# Shaping a minibinder against an OmpA-like protein

Our target is an OmpA-like domain-containing protein from Paraburkholderia, possibly just one domain of it: MSFRYRTLVAVLSLCAGLCGPVFAEQSINAVAKHRPSSTGCRFVEHVELQLPFNTIALSKDNRLSIEKAVKETKKWPDVRIQAIVIAGAYIGERDLDILQDRRGEVVKGYLRKLGIPSADIYVEPKTLTDVFAQKLPDGSTRVSQIEIELSPICKGSCEWMCDDPRLWPPTTPTNP

We begin with this 64-residue minibinder: KRLDLVYSEEIQLPDGINLIIRIFKIRNTLRIELIFERDGKELLARSRTVFEGEDFDIRDILKR

Folding the sequences together gives this model.
């Protein structure tokens, strides 16, 4: 088994009957008992970028969005940052394989400029079908061809981050 | 680098909907993708990155 049974069981429980009220309630209660902190604790910065069709260049706004996300990750103490780049091309664009490859290279280059080592950057090409497209009233199509997800790299589990007081300063009893 | 696909499954749900589950591993993290389709047409895609050993509520992956 190349990954943990717990993750697999949790995903399968969604499909097998997690929507059933009894199973979902019992699973939630069991997690709450073992972890006083919320299981919704999440350390991810997510960016979606729109590019003009058939282009690879990052606009100024695209670069600012990436930079802002990377700066937000600097708030995470004692971790390195990994980046997952989904280098997409919409099915209505030309030369999809070339767009995917070049967009991935451009985003990776910018992330490296912002201080994320190449070894911590993952690039996956993706062909985007019409479900990812928004048809605008003027007849044009809007799609976010690039997705970037920044997350922490911990030596072991990153679970300690959910309880770290540097990230979660103490709250008063009247303000949760 | 490319993501390492470590698990994939397709599960049939009511109303002719297929749920495709893909899990990728990056060091001590997993990226979980859920794709809902009908008749080969993707209806909805959601993803979440979780830490190995993290207990997570799968319903959070489905939130907008």
């Amino acid at each position: 088994m190349s990954f943990r049974y717990r993750t697999l069981v949790a995903v399968l429980s969604l499909c097998a009957g997690l929507c059933g009220p009894v199973f979902a309630e019992q699973s939630i209660n069991a997690v709450a008992k073992h972890r006083p902190s919320s299981t919704g604790c999440r350390f991810v910065e997510h960016v979606e970028l729109q590019l003009p069709f058939n282009t690879i260049a990052l606009s100024k706004d695209n670069r600012l969005s990436i930079e802002k996300a990377v700066k937000e990750t600097k708030k995470w103490p004692d971790v390195r940052i990994q980046a997952i780049v989904i280098a997409g091309a919409y099915i209505g664009e030309r030369d999809l394989d070339i767009l995917q490859d070049r967009r991935g290279e451009v985003v990776k280059g910018y992330l490296r400029k912002l201080g994320i080592p190449s070894a911590d950057i993952y690039v996956e090409p993706k062909t985007l079908t019409d479900v990812f497209a928004q048809k605008l009233p003027d007849g044009s199509t809007r799609v976010s061809q690039i997705e970037i997800e920044l997350s922490p790299i911990c030596k072991g589990s990153c679970e300690w981050m959910c309880d770290d007081p540097r990230l979660w300063p103490p709250t008063t009893p009247t303000n949760p | 680098k490319r993501l390492d696909l470590v698990y994939s499954e397709e599960i049939q749900l009511p109303d002719g909907i297929n749920l495709i589950i893909r899990i990728f591993k990056i060091r001590n993290t997993l990226r979980i993708e859920l794709i809902f389709e009908r008749d080969g047409k993707e209806l909805l895609a959601r993803s979440r990155t979780v830490f190995e050993g993290e207990d997570f509520d799968i319903r959070d992956i489905l939130k907008r």

The site centres on the target's strands, where hydrophobic I84, I86 and Y122 lie among polar Q82 and acidic E124, E147 and E149. Its flanking loops supply R42, D120 and several cysteines. All the structures and binding effects here are computed, and none is measured.

Substitutions always refer to the binder. We compare each variant with the reference, the best design so far.

## 1. E9M + G53Q

The binder's E9, on the first strand, has no lasting contact, and loop residue G53 only grazes the target's R4 and E159. Predicted binding is essentially unchanged, so we keep the starting design. The pose shifts and Q53 rests against the target's E159, while M9 finds no partner. The added contact brings no evident benefit.

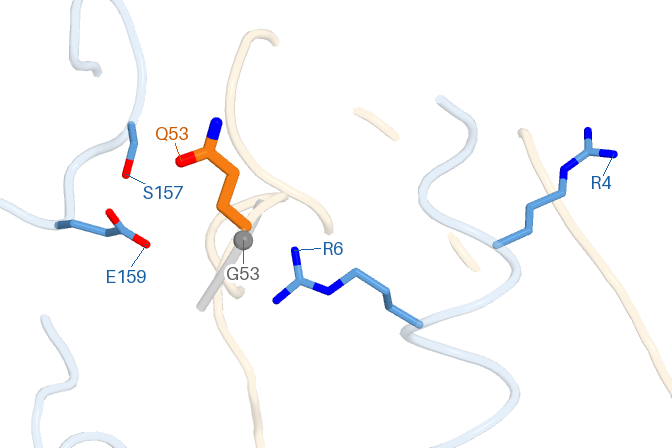
G53Q near the target's R4, R6, S157 and E159, with the old side chain gray, the new one orange and target residues blue. Each close-up shows one of several predicted models, with close polar atoms joined by dashes; the description keeps to bonds found in a majority of the models.

## 2. E9I + R48D

Again we replace the binder's unengaged E9, together with R48, which lies on the fourth strand against the target's similarly charged R42. The pair leaves predicted binding about where it was, and the reference stays. Aspartate could in principle attract that arginine, but the pose is too uncertain to show whether it does.

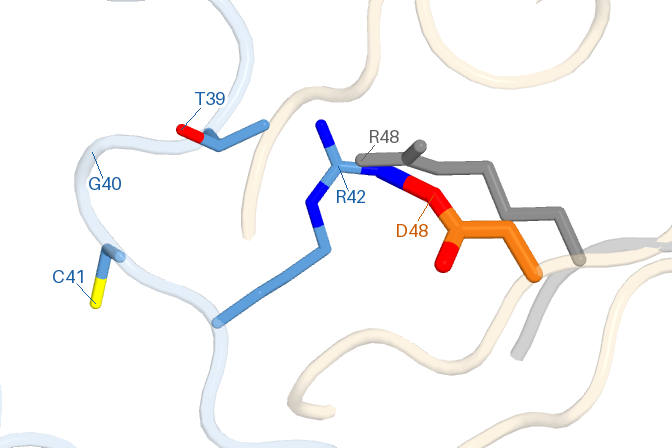
R48D beside the target's T39, G40, C41 and R42.

## 3. R59E

This substitution reverses a charge on the binder's helix, where R59 leans on the target's I28. We see no real change in predicted binding and pass it over. No reliable pose emerges, though the outcome suggests that this arginine contributes little.

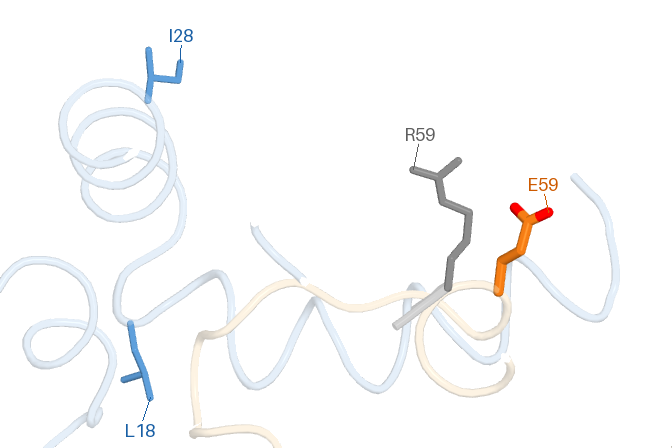
R59E with the target's L18 and I28.

## 4. R27F + E42K

In a binder loop, R27 forms a salt bridge with the target's D120 and lies against I153, close to positive R80. The binder's E42, on the fourth strand, meets the target's V131 and F132. Predicted binding is reduced, and both substitutions are dropped. Phenylalanine cannot make the salt bridge, a plausible cost, but with paired changes and no dependable pose we cannot assign blame.

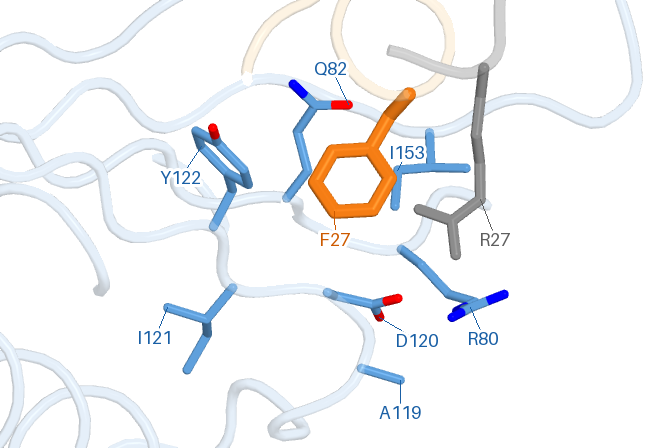
R27F among the target's R80, Q82, D120, Y122 and I153.

## 5. L3F

Near the binder's N-terminus, L3 nestles against the target's I84, Y122 and E124, and its backbone hydrogen-bonds to E124. Phenylalanine here reduces predicted binding, so leucine stays. The variant cannot be placed with confidence; perhaps a rigid ring is too bulky for this patch.

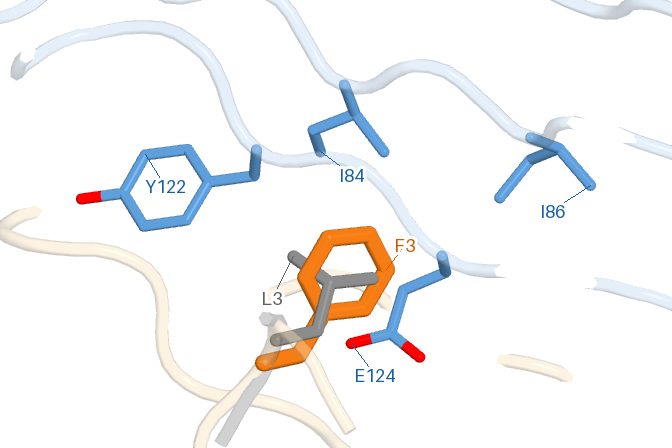
L3F, overlaid on the earlier design's pose, with the target's I84, I86, Y122 and E124.

## 6. L3V

Now the same leucine, seated on the target's I84, Y122 and E124, becomes a smaller residue. Predicted binding is again reduced, and the reference holds. The pose is uncertain, but valine is shorter and branches nearer the backbone. Since larger and smaller both lose, the patch probably selects for shape as well as hydrophobicity.

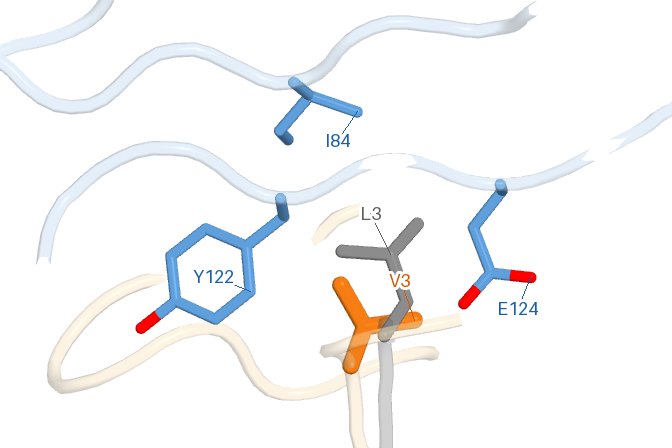
L3V, overlaid on the earlier design's pose, with the target's I84, Y122 and E124.

## 7. Y7F + D55P

The binder's Y7, on the first strand, has no regular partner, while loop residue D55 brushes the target's R35. The result is roughly unchanged predicted binding, and neither is kept. In a shifted pose, F7 meets the target's V11 and P55 skims C19. The tyrosine hydroxyl seems dispensable, at least in this pairing.

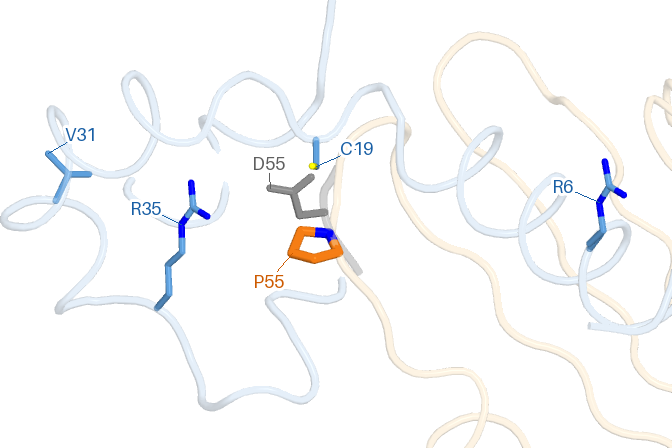
D55P with the target's R6, C19, V31 and R35.

## 8. L13Y + S47A + F51Y

On the binder's first strand, L13 makes no consistent contact. On its fourth, S47 just reaches the target's E147, and F51 sits on P152 and C158. Predicted binding is effectively unchanged, leaving the reference in place. The binder adopts a different pose in which none of the new residues holds a contact, so we learn little about tyrosine in the original spot.

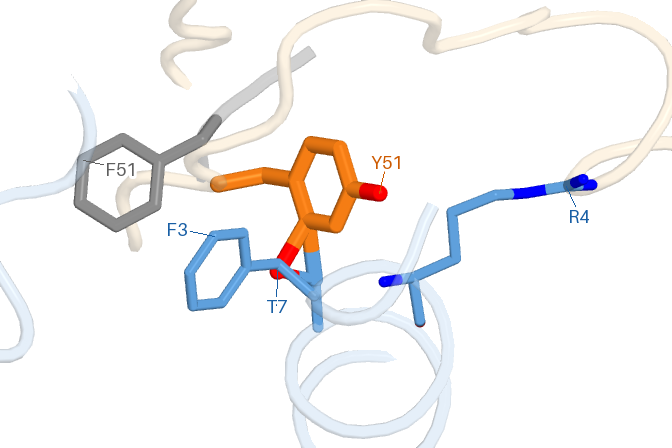
F51Y, with the old binder overlaid on the new pose, and the target's F3, R4 and T7.

## 9. S8E + T29V

The binder's S8, on the first strand, has no stable contact; T29, on the third, hydrogen-bonds to the target's Q82. Together the substitutions improve predicted binding, and this variant becomes the reference.

E8 still has no partner, and V29 only lightly meets the target's Q82 and S151. As the pose shifts, however, the binder's R27 takes up a hydrogen bond to Q82, its R31 settles on the target's I86, and its E42 bonds to the target's T129. Its I26 and N28 give up some contacts. Better seating may explain the gain, but we cannot credit either substitution alone.

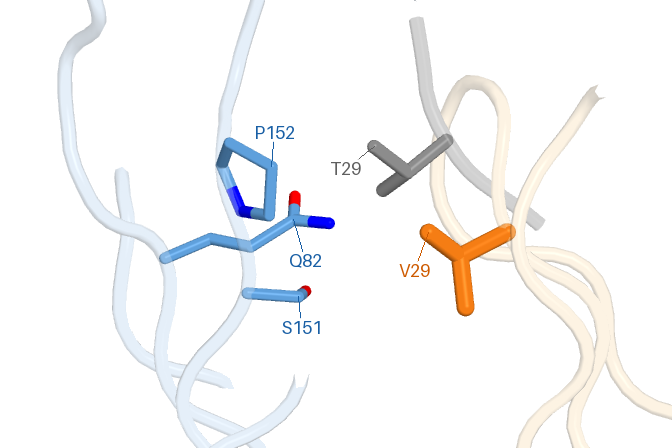
T29V beside the target's Q82, S151 and P152.

## 10. L3A + V6L + E52Q

Here the binder's L3, on the target's I84 and Y122, changes along with unengaged strand residue V6 and loop residue E52, which hydrogen-bonds to the target's S157. Predicted binding is sharply reduced, and all are discarded. No trustworthy pose results. Alanine would leave the leucine's patch largely unfilled, consistent with the earlier losses there, though the other substitutions may contribute.

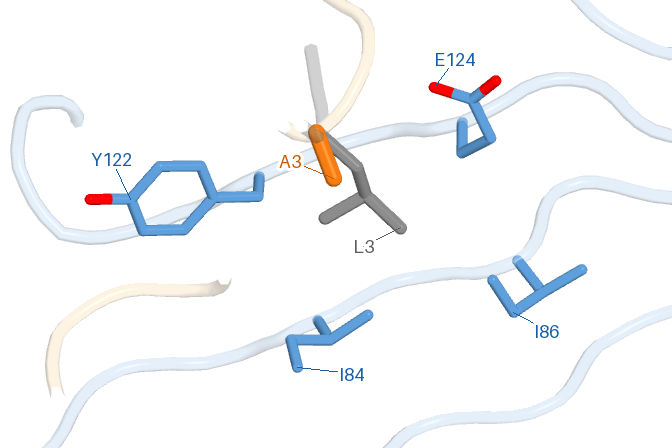
L3A, overlaid on the earlier design's pose, with the target's I84, I86, Y122 and E124.

## 11. E8S + R27G + E52D

The binder's E8 has no steady partner. Its R27 now engages the target's Q82, D120, Y122 and I153, and its E52 bonds to S157. With these replaced, predicted binding is reduced, so the reference stands. In the shifted pose, G27 hardly reaches the target, D52 and S8 hold no contact, and the binder's E54 loses a salt bridge to the target's R42. The missing polar contacts are a likely cause.

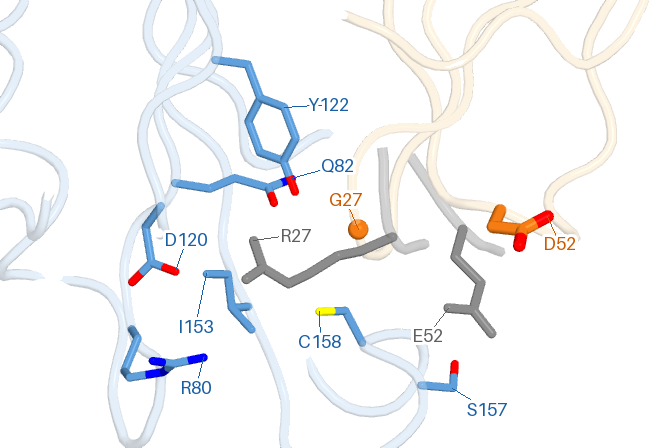
R27G and E52D with the target's R80, Q82, D120, Y122, I153, S157 and C158.

## 12. E8T

This time the binder's E8, which holds no target contact, changes alone. Threonine gives reduced predicted binding, and we retain glutamate. T8 is equally unengaged, although the pose moves and the binder's E52 no longer rests on the target's S157. Direct contacts do not explain the preference; charge or an effect within the binder might.

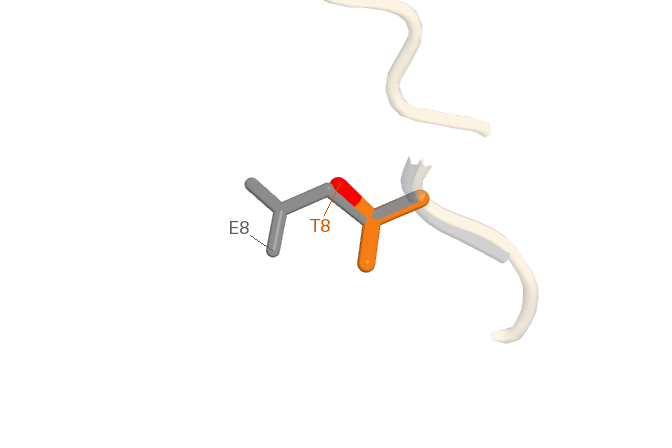
E8T, with the old binder overlaid on the new pose and no target residue near enough to draw.

## 13. R2E + Y7D + R31H

The binder's R2 forms a salt bridge with the target's E124, and its Y7 grazes the target's R6. From the third strand, R31 lies on the target's I86, near K126, and pairs with E147 and E149. Predicted binding is greatly reduced, and nothing carries forward. We have no reliable pose, but E2 would face a like charge, and histidine is shorter than arginine and mostly neutral. Losing the aromatic at position 7 could matter too.

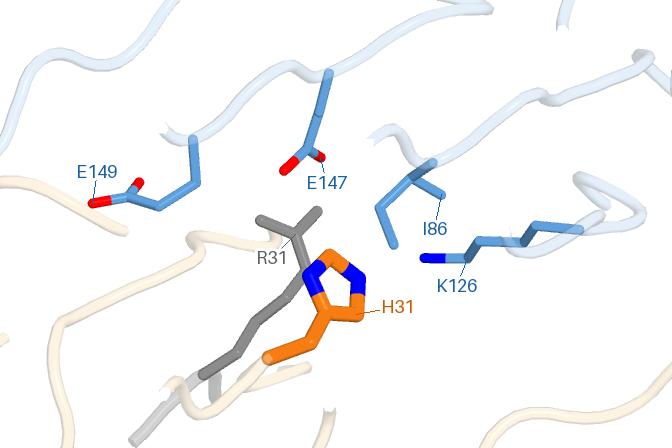
R31H with the target's I86, K126, E147 and E149.

## 14. R27G

Now we isolate the binder's R27, with its salt bridge to the target's D120, hydrogen bonds to Q82 and Y122, and contact with I153. The reduction in predicted binding is large, so arginine remains. Glycine scarcely reaches Q82 and Y122, and in the shifted pose the binder's T49 and E54 lose their bonds to the target's R42. Arginine probably anchors the wider interface. Why variant 11, which includes this substitution, suffers less is unclear.

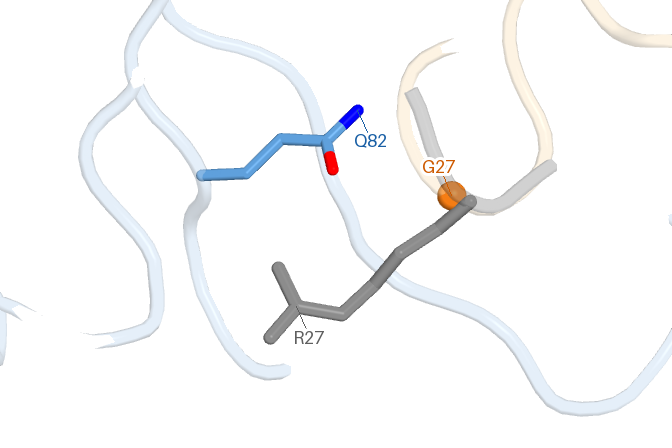
R27G, with the old binder overlaid on the new pose, and the target's Q82.

## 15. I35V

On the binder's third strand, I35 has no persistent contact with the target. Trimming it to valine improves predicted binding, giving us a new reference. V35 makes no contact either, but the pose shifts, bringing the binder's F51 against the target's C41 and its E52 against E159. The effect is presumably indirect, perhaps through the binder's own packing.

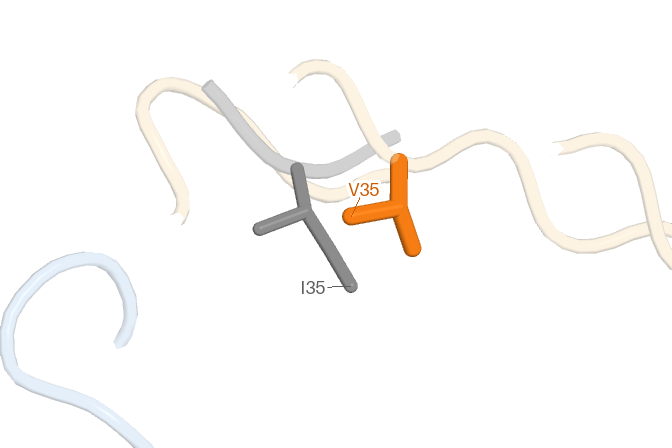
I35V, with no target residue near enough to draw.

## 16. Y7N

In this reference, the binder's Y7 makes only glancing contact with the target's L12. Predicted binding is strongly reduced with asparagine, and we keep tyrosine. N7 has no partner, the pose moves, and the binder's F51 comes away from the target's C41 and P152. Since phenylalanine was tolerated and aspartate was part of a large loss, the ring may support the binder's fold or seating.

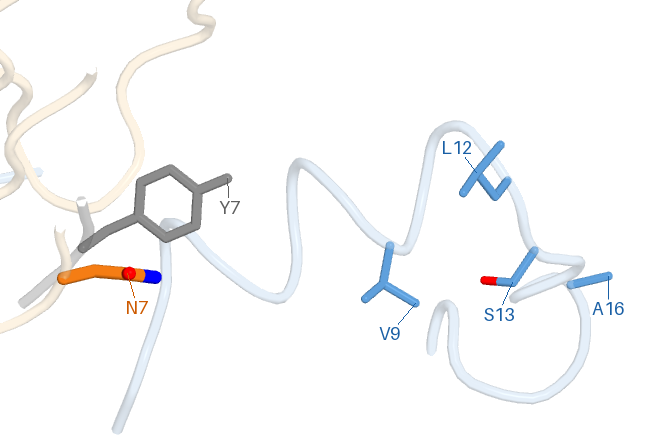
Y7N with the target's V9, L12, S13 and A16.

## 17. D4P + F24Y + F36I

None of these binder residues holds a regular contact: D4 lies in the N-terminal loop, F24 on the second strand and F36 on the third. Predicted binding is improved, and the variant becomes the reference. P4 rests on the target's Y122 and Y24 brushes E124, while I36 stays unengaged and the binder's E42 leaves the target's V131. Proline may both cover the tyrosine and stiffen the loop beside L3, but its share of the gain is untested.

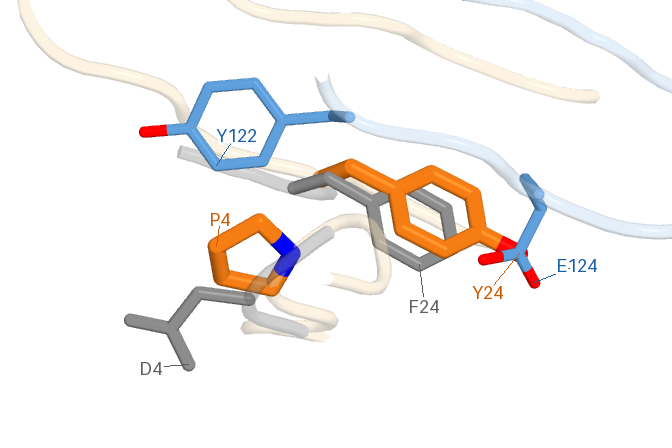
D4P and F24Y with the target's Y122 and E124.

## What this target wants

The best design carries D4P + S8E + F24Y + T29V + I35V + F36I. Its predicted binding is greatly improved over the start, and its interface is modelled with confidence: KRLPLVYEEEIQLPDGINLIIRIYKIRNVLRIELVIERDGKELLARSRTVFEGEDFDIRDILKR

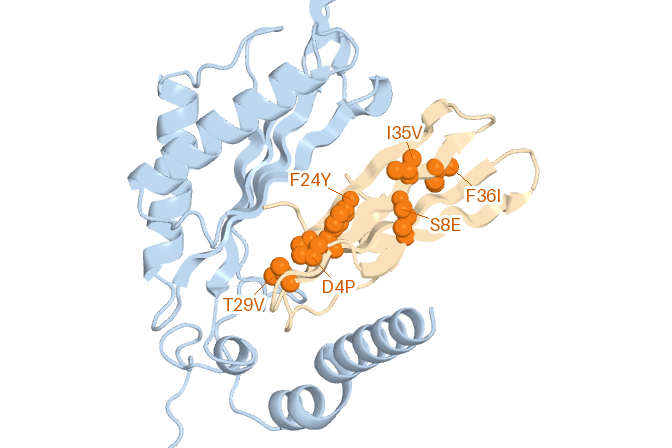
The final complex, with the target pale blue, the binder pale orange and side chains that differ from the start as orange spheres.

The predictions favor covering the target's I84 and Y122 with hydrophobic residues: leucine specifically at binder position 3, supported by P4 and I26. They also favor arginine at position 27, reaching the target's D120 and Q82. These preferences at positions 3 and 27 are backed by single substitutions.

Other features rest on modelled contacts and combined substitutions. The binder's R2 pairs with the target's E124, and its R31 with E147 and E149. Its aromatic F51 fills a patch around the target's C41, F43, P152, C158 and M161, flanked by acidic E52 and E54, which reach the target's S157 and R42 respectively.

Finally, the predictions favor an aromatic at binder position 7, which ends up against the target's L8, along with glutamate at position 8 and valine at 35, although neither touches the target. They argue against resizing L3, stripping the arginines that face acidic residues, or assuming that a residue with little contact is free to change.